The binder, an antibody Fv, covered a mixed surface on a bacterial DUF4258 domain-containing protein. This surface comprised a loop near the N terminus, a helix carrying both acidic and basic side chains, and a largely hydrophobic patch on neighboring strands. All structures and changes in binding were computational predictions, not measurements.

Target sequence: MRFHYSKHLHEELDRRKISRKLLEQVLQGPEQKVPEVDNVTCYQSQVEIEGKPCLLRVMVNETVDPPVVVTVYRTSKISKYWRVP

Starting Fv sequence: VH: EVQLVQSGAEVKKPGASVKVSCKASGYTFTYDYIHWVRQAPGQGLEWIGYILPAFGETTYRRKFQGRVTMTADTSTSTVYMELSSLRSEDTAVYYCAREEIETSDFPYWGQGTLVTVSS VL: DVQVTQSPSSLSASVGDRVTITCRSSQSLYDSYYGNLLSWYLHKPGKAPQLLIYEASNRASGVPDRFSGSGSGTDFTLTISSLQPEDFATYYCQQSLGLPWTFGQGTKVEIK

Structure prediction before any mutation:
Amino acid sequence: MRFHYSKHLHEELDRRKISRKLLEQVLQGPEQKVPEVDNVTCYQSQVEIEGKPCLLRVMVNETVDPPVVVTVYRTSKISKYWRVP
Amino acid sequence: EVQLVQSGAEVKKPGASVKVSCKASGYTFTYDYIHWVRQAPGQGLEWIGYILPAFGETTYRRKFQGRVTMTADTSTSTVYMELSSLRSEDTAVYYCAREEIETSDFPYWGQGTLVTVSS
Amino acid sequence: DVQVTQSPSSLSASVGDRVTITCRSSQSLYDSYYGNLLSWYLHKPGKAPQLLIYEASNRASGVPDRFSGSGSGTDFTLTISSLQPEDFATYYCQQSLGLPWTFGQGTKVEIK
Repeated sequence: MRFHYSKHLHEELDRRKISRKLLEQVLQGPEQKVPEVDNVTCYQSQVEIEGKPCLLRVMVNETVDPPVVVTVYRTSKISKYWRVP
Repeated sequence: EVQLVQSGAEVKKPGASVKVSCKASGYTFTYDYIHWVRQAPGQGLEWIGYILPAFGETTYRRKFQGRVTMTADTSTSTVYMELSSLRSEDTAVYYCAREEIETSDFPYWGQGTLVTVSS
Repeated sequence: DVQVTQSPSSLSASVGDRVTITCRSSQSLYDSYYGNLLSWYLHKPGKAPQLLIYEASNRASGVPDRFSGSGSGTDFTLTISSLQPEDFATYYCQQSLGLPWTFGQGTKVEIK
């Protein structure tokens, strides 16, 4: 699946110390896709960064083609965002 | 329809601060980049900085560092710009603008807020 | 910082004239992924700026066909093919290649 990356994305990856490889893995195979506000869908997966478990959350605008990756962040607050079946 | 509605005109004395609001109408802008741009009388457009409301993350033009603070209240879809230590050269119309992040430009602007700094 | 400089600073023209405004950047605004990161705005007193052209040559929604943009890299042009009375305004180019994002100094177009 092809995505358009926003110009801000490189700065956000650097600021939050998230590798581009990990971002791309989550974009190509998210464990969950969760609706967010407005036109944003969150692609999210439980991952390990520097030996610590966390949730990688990727904000995507799917209303355009190709979809736009708006921003990305990681959080240790997995239970806050993780959908339980 | 996307609309950005700004607070009303302000008159301030040198050394004071001003806080201008910018409210999105009809939707939230939690993941939008909201920029501020000003125009002093007889001058061109001058970029001040932006905020990403979801994280309160800001970037300011160097000349405004230390005097400008941008904040957001995502529950009310409102962004604020505060400019401190006002001088007469800060007299300007201040605009908020929503970035089109796919193309890095400004298709949506607030109506502008005149801030006048006079003794 | 990336600087953009417009020429001329002002001009007077008649209705129906072809008007050309140039914008020159201190460094290339072309990115192989994002294209030419230059936009043009129209600004009238008492109104918000209006986006005319994005990515150097694409007309924004609702902008009349008489407005066109061209150029790449460091040299860009806004053309008004047949000036209308409502085109009295100041025009700005703006680069978004790098922070701080910067505007040209403006070109004031007056109708005679």

Binder residues are marked HC (heavy chain) or LC (light chain), and unmarked residues belong to the target. Numbering runs sequentially along each chain.

In the starting model, LC Y33 and LC Y34 lay along the loop from F3 to K7. HC Y33, HC Y50 and HC E99 gathered around H8 on the helix, while HC F55 and HC E57 met R16. HC Y31 and HC I101 rested on the strands. Each design was compared with the parent sequence, meaning the best one found up to that point.

## Design 1: HC E102F

HC E102F, in CDR-H3, was expected to make little difference and was not retained. The glutamate had contacted V68 and hydrogen-bonded to H4 through its backbone. Phenylalanine lay against H4 but kept neither interaction. Elsewhere, new hydrogen bonds to K7 and H8 may have offset lost packing on H4, Y5 and D38.

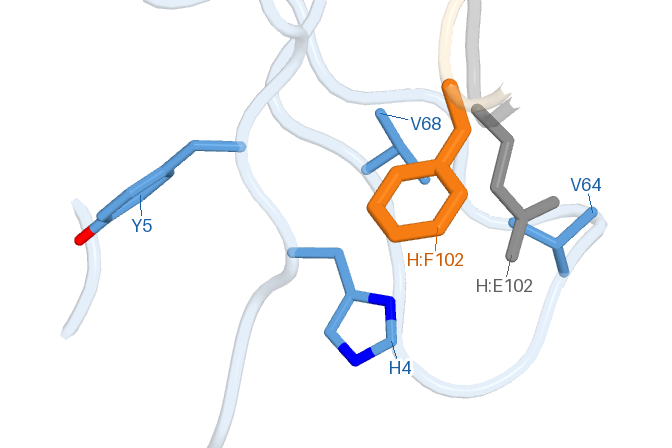
HC E102F is shown with the old side chain in gray, the new one in orange, and target H4, Y5, V64 and V68 in blue. These views use one predicted model apiece and draw its polar contacts as dashes; the description keeps to bonds found in a majority of the models.

## Design 2: LC Y33F

LC Y33F, in CDR-L1, was strongly disfavored by the calculation. The tyrosine had rested on Y5 and hydrogen-bonded to the backbone of F3 and Y5, whereas the variant could not be placed reliably on the target. Since phenylalanine lacks only the hydroxyl, that group probably helped anchor the light chain to the target loop.

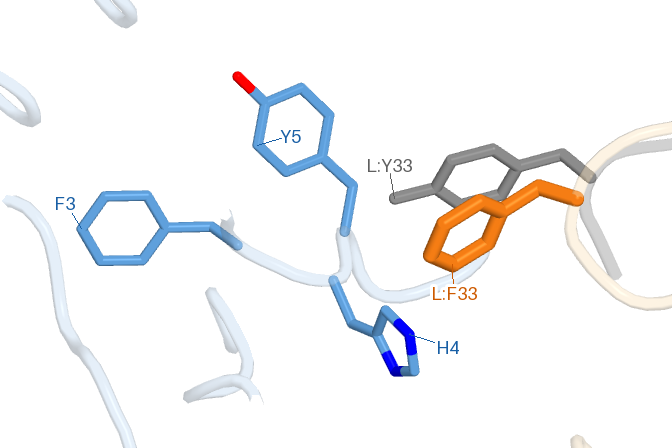
LC Y33F is shown with target F3, H4 and Y5.

## Design 3: HC E102T

HC E102T was expected to help, and this design became the parent sequence. Threonine gave up the backbone hydrogen bond to H4 but packed against both H4 and V68, while LC Y33 lost its bond to F3. A compact, neutral side chain may have fitted here better than glutamate or phenylalanine, neither of which packed against both.

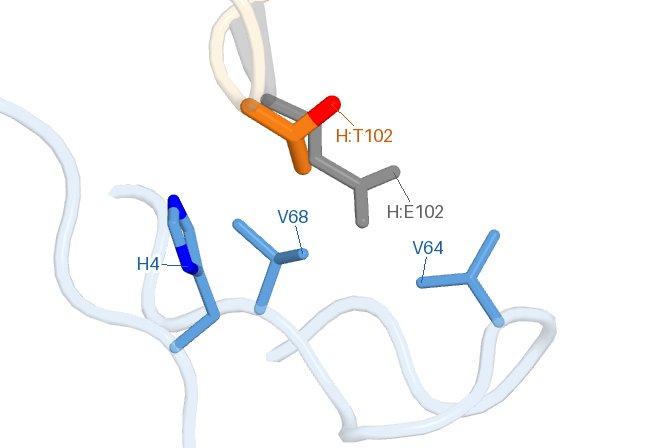
HC E102T appears with target H4, V64 and V68.

## Design 4: HC E57Q

HC E57Q, in CDR-H2, was expected to hurt. In the parent sequence, the glutamate formed salt bridges with R15 and R16, although it also sat near the like charge of E12. Glutamine removed that repulsion but offered only a hydrogen bond to R16. Attraction to the arginines apparently outweighed the cost of approaching E12.

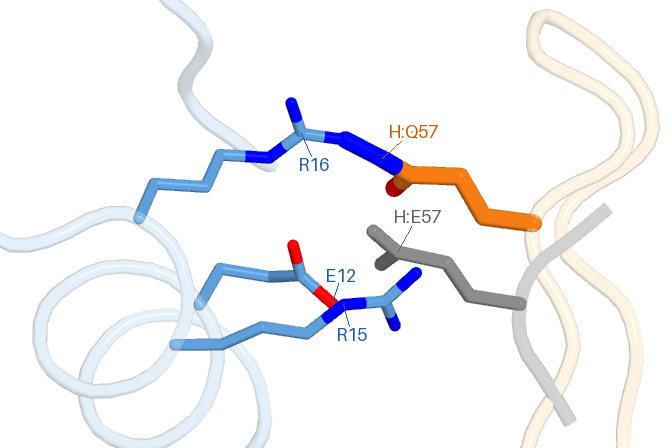
HC E57Q is shown with target E12, R15 and R16.

## Design 5: LC L37E

The CDR-L1 substitution LC L37E was disfavored by the calculation. Leucine had lain against K7, and glutamate preserved that contact while adding a salt bridge, so the contacts alone did not explain the result. One possibility is that the ion pair failed to repay the cost of stripping water from a carboxylate.

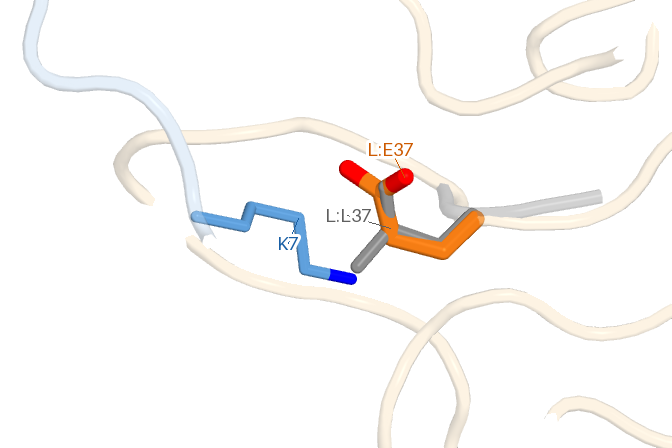
LC L37E appears with target K7.

## Design 6: HC Y31R/E57D and LC L99Q

Together, HC Y31R/E57D and LC L99Q were expected to hurt considerably. In CDR-H1, HC R31 traded the tyrosine's contacts with V37 and M59 for contacts with V40, N61 and the D38 backbone. The shorter HC D57 kept the salt bridge to R16 and bonded to T71, but lost R15 and remained near E12. HC F55 also came away from R16 and Y73.

A new hydrogen bond from LC Q99 in CDR-L3 to E11 evidently did not compensate. The penalty could not be assigned to any one substitution.

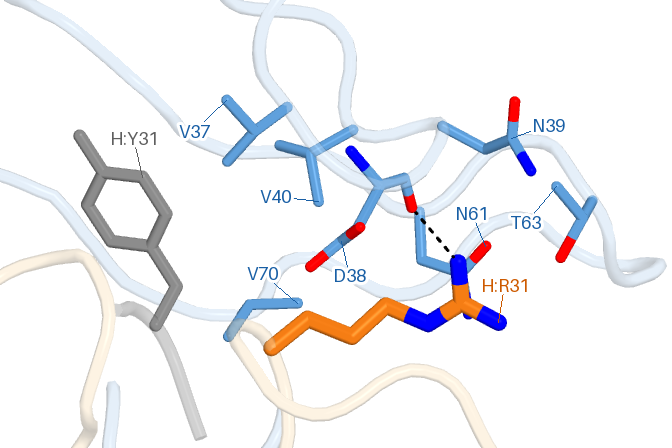
HC Y31R is shown with target residues including V37, D38, V40 and N61.

## Design 7: HC P53I/E57D and LC S96N

HC P53I/E57D with LC S96N was heavily disfavored by the calculation. HC position 53, in CDR-H2, made no consistent target contact with either side chain, and LC position 96, in CDR-L3, only grazed K7 before and after. HC D57 again reached R16 but not R15. LC Y33 and LC Y34 lost hydrogen bonds to the backbone of Y5 and S6, respectively. Removing proline might also have loosened CDR-H2, but this design did not separate the effects.

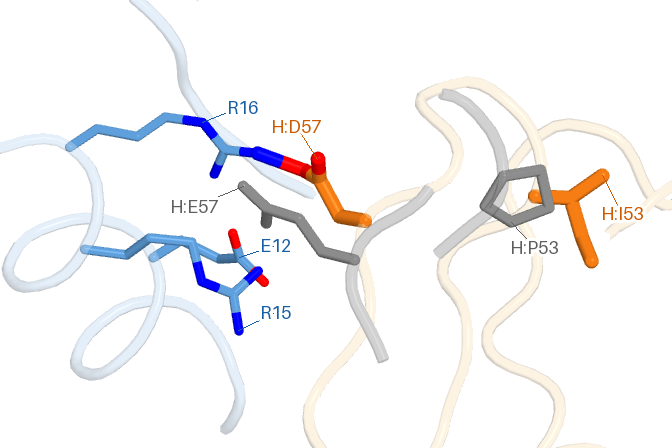
HC P53I/E57D is shown with target E12, R15 and R16.

## Design 8: HC Y33S/F55K/T102G

HC Y33S/F55K/T102G altered every heavy-chain CDR, and the calculation weighed heavily against it. No dependable model of the complex emerged. In the parent sequence, HC Y33 had contacted H8 and bonded to E12, HC F55 had rested on R16 and Y73, and HC T102 had touched H4 and V68. Lost packing and a lysine placed near R16 were both plausible causes.

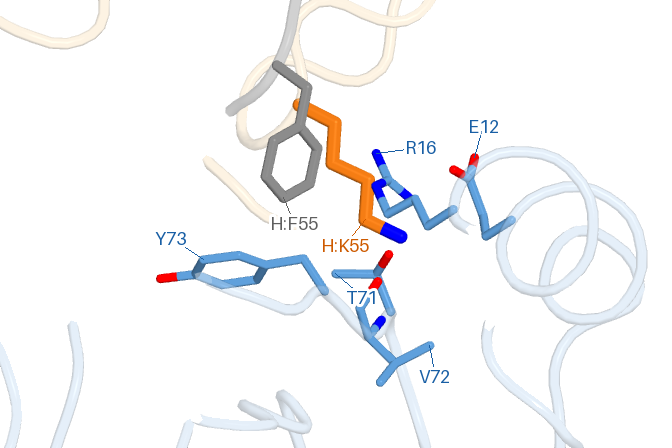
HC F55K is overlaid on the earlier design's pose, with target E12, R16, T71, V72 and Y73.

## Design 9: HC Y31I

HC Y31I was expected to hurt substantially. Tyrosine had covered V37 and M59, whereas isoleucine contacted V40 and V70, and LC Y34 lost its packing on H4. Hydrophobic character alone thus seemed insufficient. Like arginine in design 6, isoleucine missed V37 and M59, suggesting that this patch suited a broad aromatic ring.

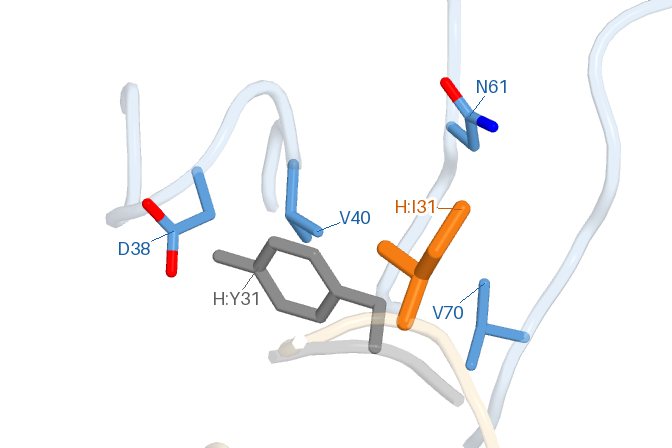
HC Y31I is shown with the old binder laid onto the new pose, alongside target D38, V40, N61 and V70.

## Design 10: HC F55N/E57P and LC Y33G

Combining HC F55N/E57P with LC Y33G was strongly disfavored by the calculation, and the binder's position on the target became uncertain. The substitutions removed the ring that met R16 and Y73, the carboxylate paired with R15 and R16, and the tyrosine bonded to the Y5 backbone. Any of these losses could have contributed, as could the effects of proline and glycine on loop shape.

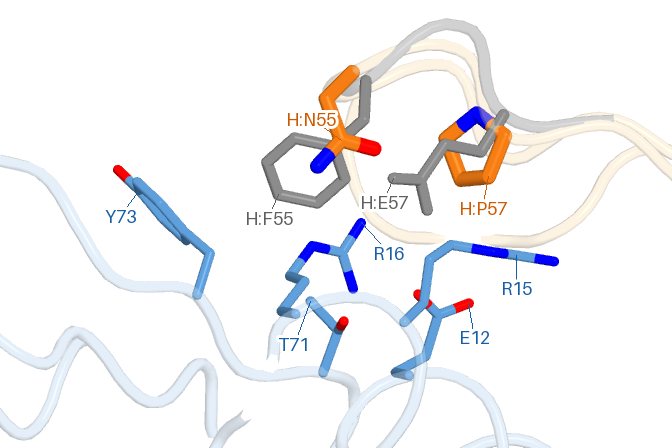
HC F55N/E57P is overlaid on the earlier design's pose, with target E12, R15, R16, T71 and Y73.

## Design 11: HC E57Y

HC E57Y was disfavored by the calculation. Tyrosine lay against E12 and R16 and hydrogen-bonded to R16, but the salt bridges to R15 and R16 were gone. As with glutamine, neutral contacts appeared to be a poor replacement for charge pairing on this part of the helix.

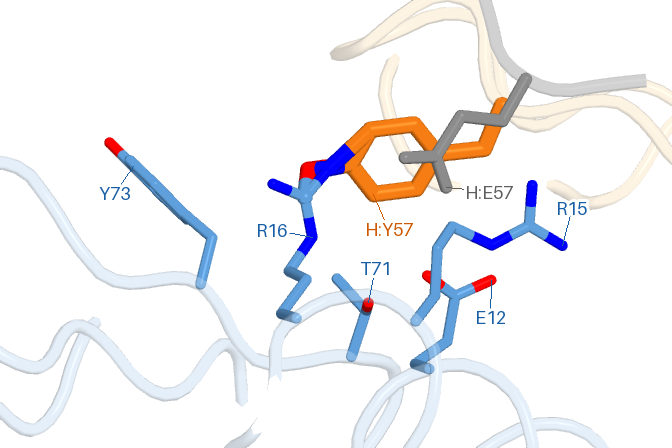
HC E57Y appears with target E12, R15, R16, T71 and Y73.

## Design 12: LC S96N

On its own, LC S96N was expected to hurt greatly. Serine and asparagine each made only marginal contact with K7, and HC F55 gained a contact with T71, leaving the penalty unexplained by the interface. The larger side chain may have been hard to accommodate within CDR-L3. This substitution could also have accounted for much of the decline in design 7.

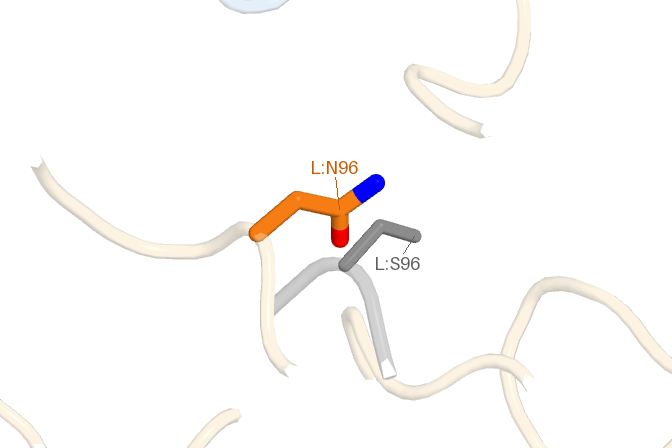
LC S96N is shown with no target residue close enough to be drawn.

## Design 13: HC T28D/T59N and LC L99I

HC T28D/T59N with LC L99I was favored by the calculation, and these substitutions joined HC E102T in the new parent sequence. In CDR-H1, HC D28 kept the backbone hydrogen bond to D38, lost the threonine's side-chain bond to it, and gained packing on V37. HC N59 and LC I99 made no persistent target contact, where their predecessors had brushed R15 and E11.

Elsewhere, HC Y31 gained contact with E36, HC I101 formed a backbone-to-backbone hydrogen bond with K7, and HC S104 settled against K7. LC L97 lost its bond to K7, and LC Y34 its packing on S6. The benefit may have come from a small reseating of the interface, and no single substitution could be credited.

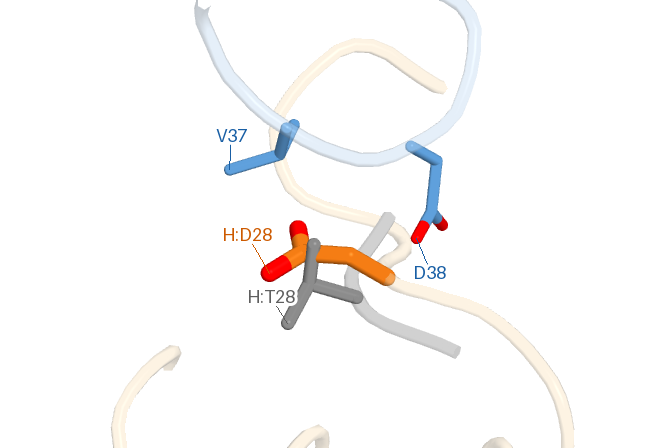
HC T28D is shown with target V37 and D38.

## Design 14: HC Y50W/L52T/I101H

HC Y50W/L52T/I101H was expected to hurt severely, and it yielded no reliable binding geometry. In CDR-H2, HC Y50 had contacted H8, and HC L52 had lightly touched E12, R16 and T71. In CDR-H3, HC I101 had packed against S6, H8 and V70. Tryptophan might have crowded H8, although the individual effects were unresolved.

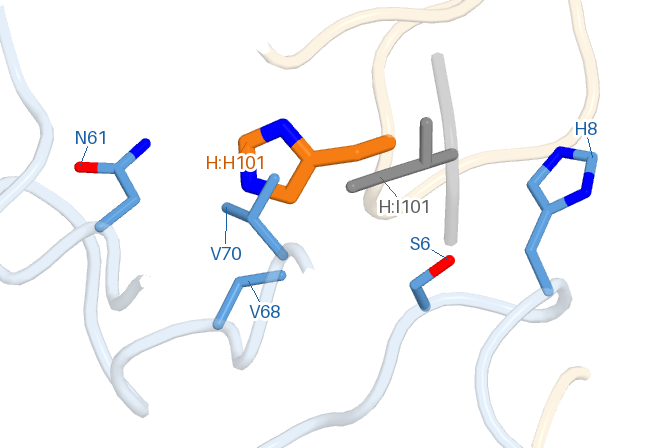
HC I101H is overlaid on the earlier design's pose, with target S6, H8, N61, V68 and V70.

## Design 15: HC I101A

HC I101A was disfavored by the calculation. Alanine retained the contact with S6 and the backbone bond with K7 but no longer reached H8 or V70. HC Y31 also lost its packing on E36. The short side chain probably left hydrophobic surface uncovered.

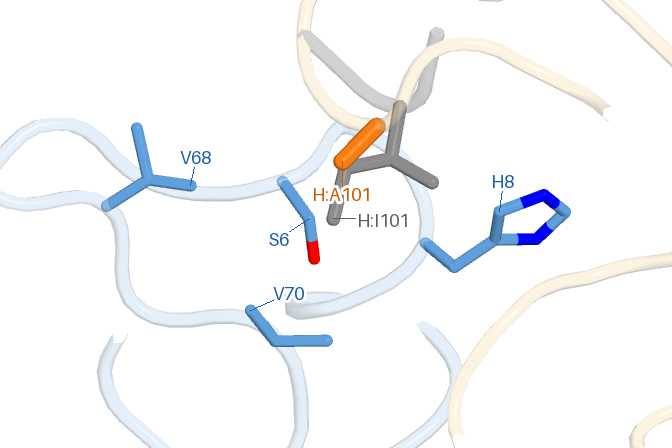
HC I101A appears with target S6, H8, V68 and V70.

## Design 16: HC I101H

HC I101H alone was roughly neutral in the calculation, and the parent sequence stood. Histidine kept S6, V70 and the backbone bond with K7, while LC L97 regained its bond to K7. As with alanine, contact with H8 and the packing of HC Y31 on E36 were lost, pointing to V70 as the more important partner. The result also suggested that the penalty in design 14 involved HC Y50W, HC L52T or the combination.

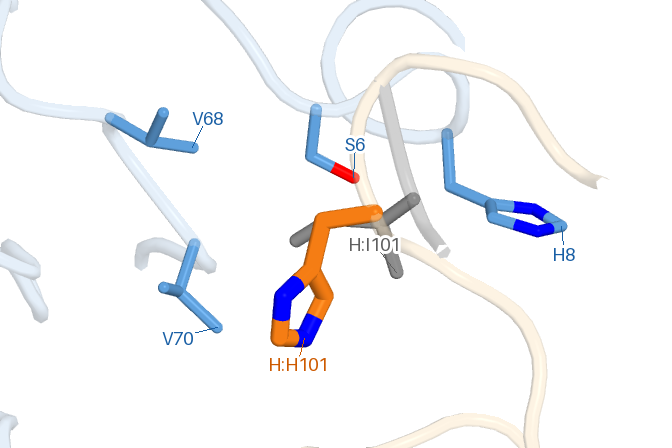
HC I101H is shown with target S6, H8, V68 and V70.

## Design 17: HC Y50N

HC Y50N was expected to hurt. Tyrosine had rested against H8, which asparagine scarcely reached. HC I101 also lost its contact with H8 and its backbone bond with K7, although light-chain contacts with S6 and K7 returned. The ring probably helped organize the packing around H8.

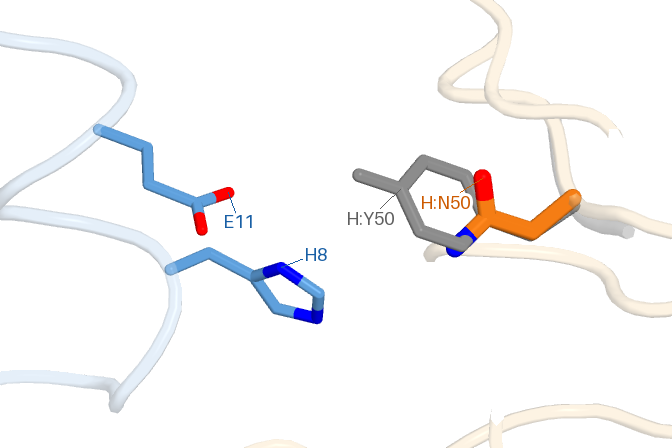
HC Y50N appears with target H8 and E11.

## Final sequence and target preferences

Design 13 was the best overall, carrying HC T28D/T59N/E102T and LC L99I. The calculation strongly favored it over the starting Fv, and its interface was modelled with confidence.

Final Fv sequence: VH: EVQLVQSGAEVKKPGASVKVSCKASGYDFTYDYIHWVRQAPGQGLEWIGYILPAFGETNYRRKFQGRVTMTADTSTSTVYMELSSLRSEDTAVYYCAREEITTSDFPYWGQGTLVTVSS VL: DVQVTQSPSSLSASVGDRVTITCRSSQSLYDSYYGNLLSWYLHKPGKAPQLLIYEASNRASGVPDRFSGSGSGTDFTLTISSLQPEDFATYYCQQSLGIPWTFGQGTKVEIK

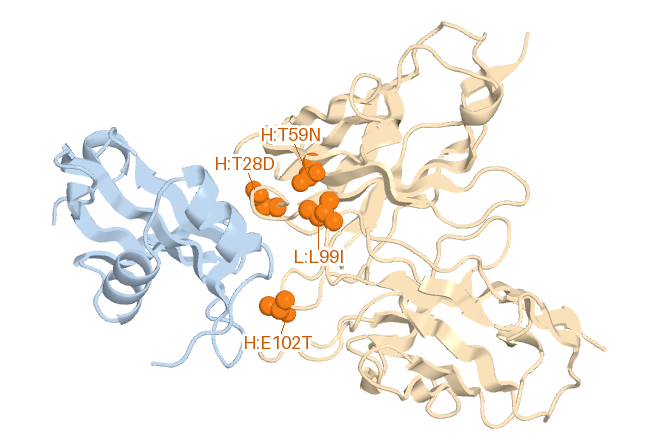
The whole final complex is shown with the target in pale blue, the binder in pale orange, and side chains that differ from the start as orange spheres.

The predictions favored aromatic residues across this surface: HC Y31 over V37 and M59, HC Y33 and HC Y50 around H8, and LC Y33 and LC Y34 hydrogen-bonding to the N-terminal loop. HC F55 covered R16 and Y73, although it, HC Y33 and LC Y34 were never varied alone. HC position 57 was best served by glutamate, an acid long enough to reach both R15 and R16. In CDR-H3, the predictions favored enough bulk at HC position 101 to reach V70, and a compact threonine at HC position 102 against H4 and V68.

The changes to avoid, on these predictions, were removing the LC Y33 hydroxyl, replacing the rings of HC Y31 or HC Y50 with smaller side chains, neutralizing HC E57, and enlarging LC S96 to asparagine. Beside K7, leucine at LC position 37 was favored over glutamate, even though the acid offered a salt bridge.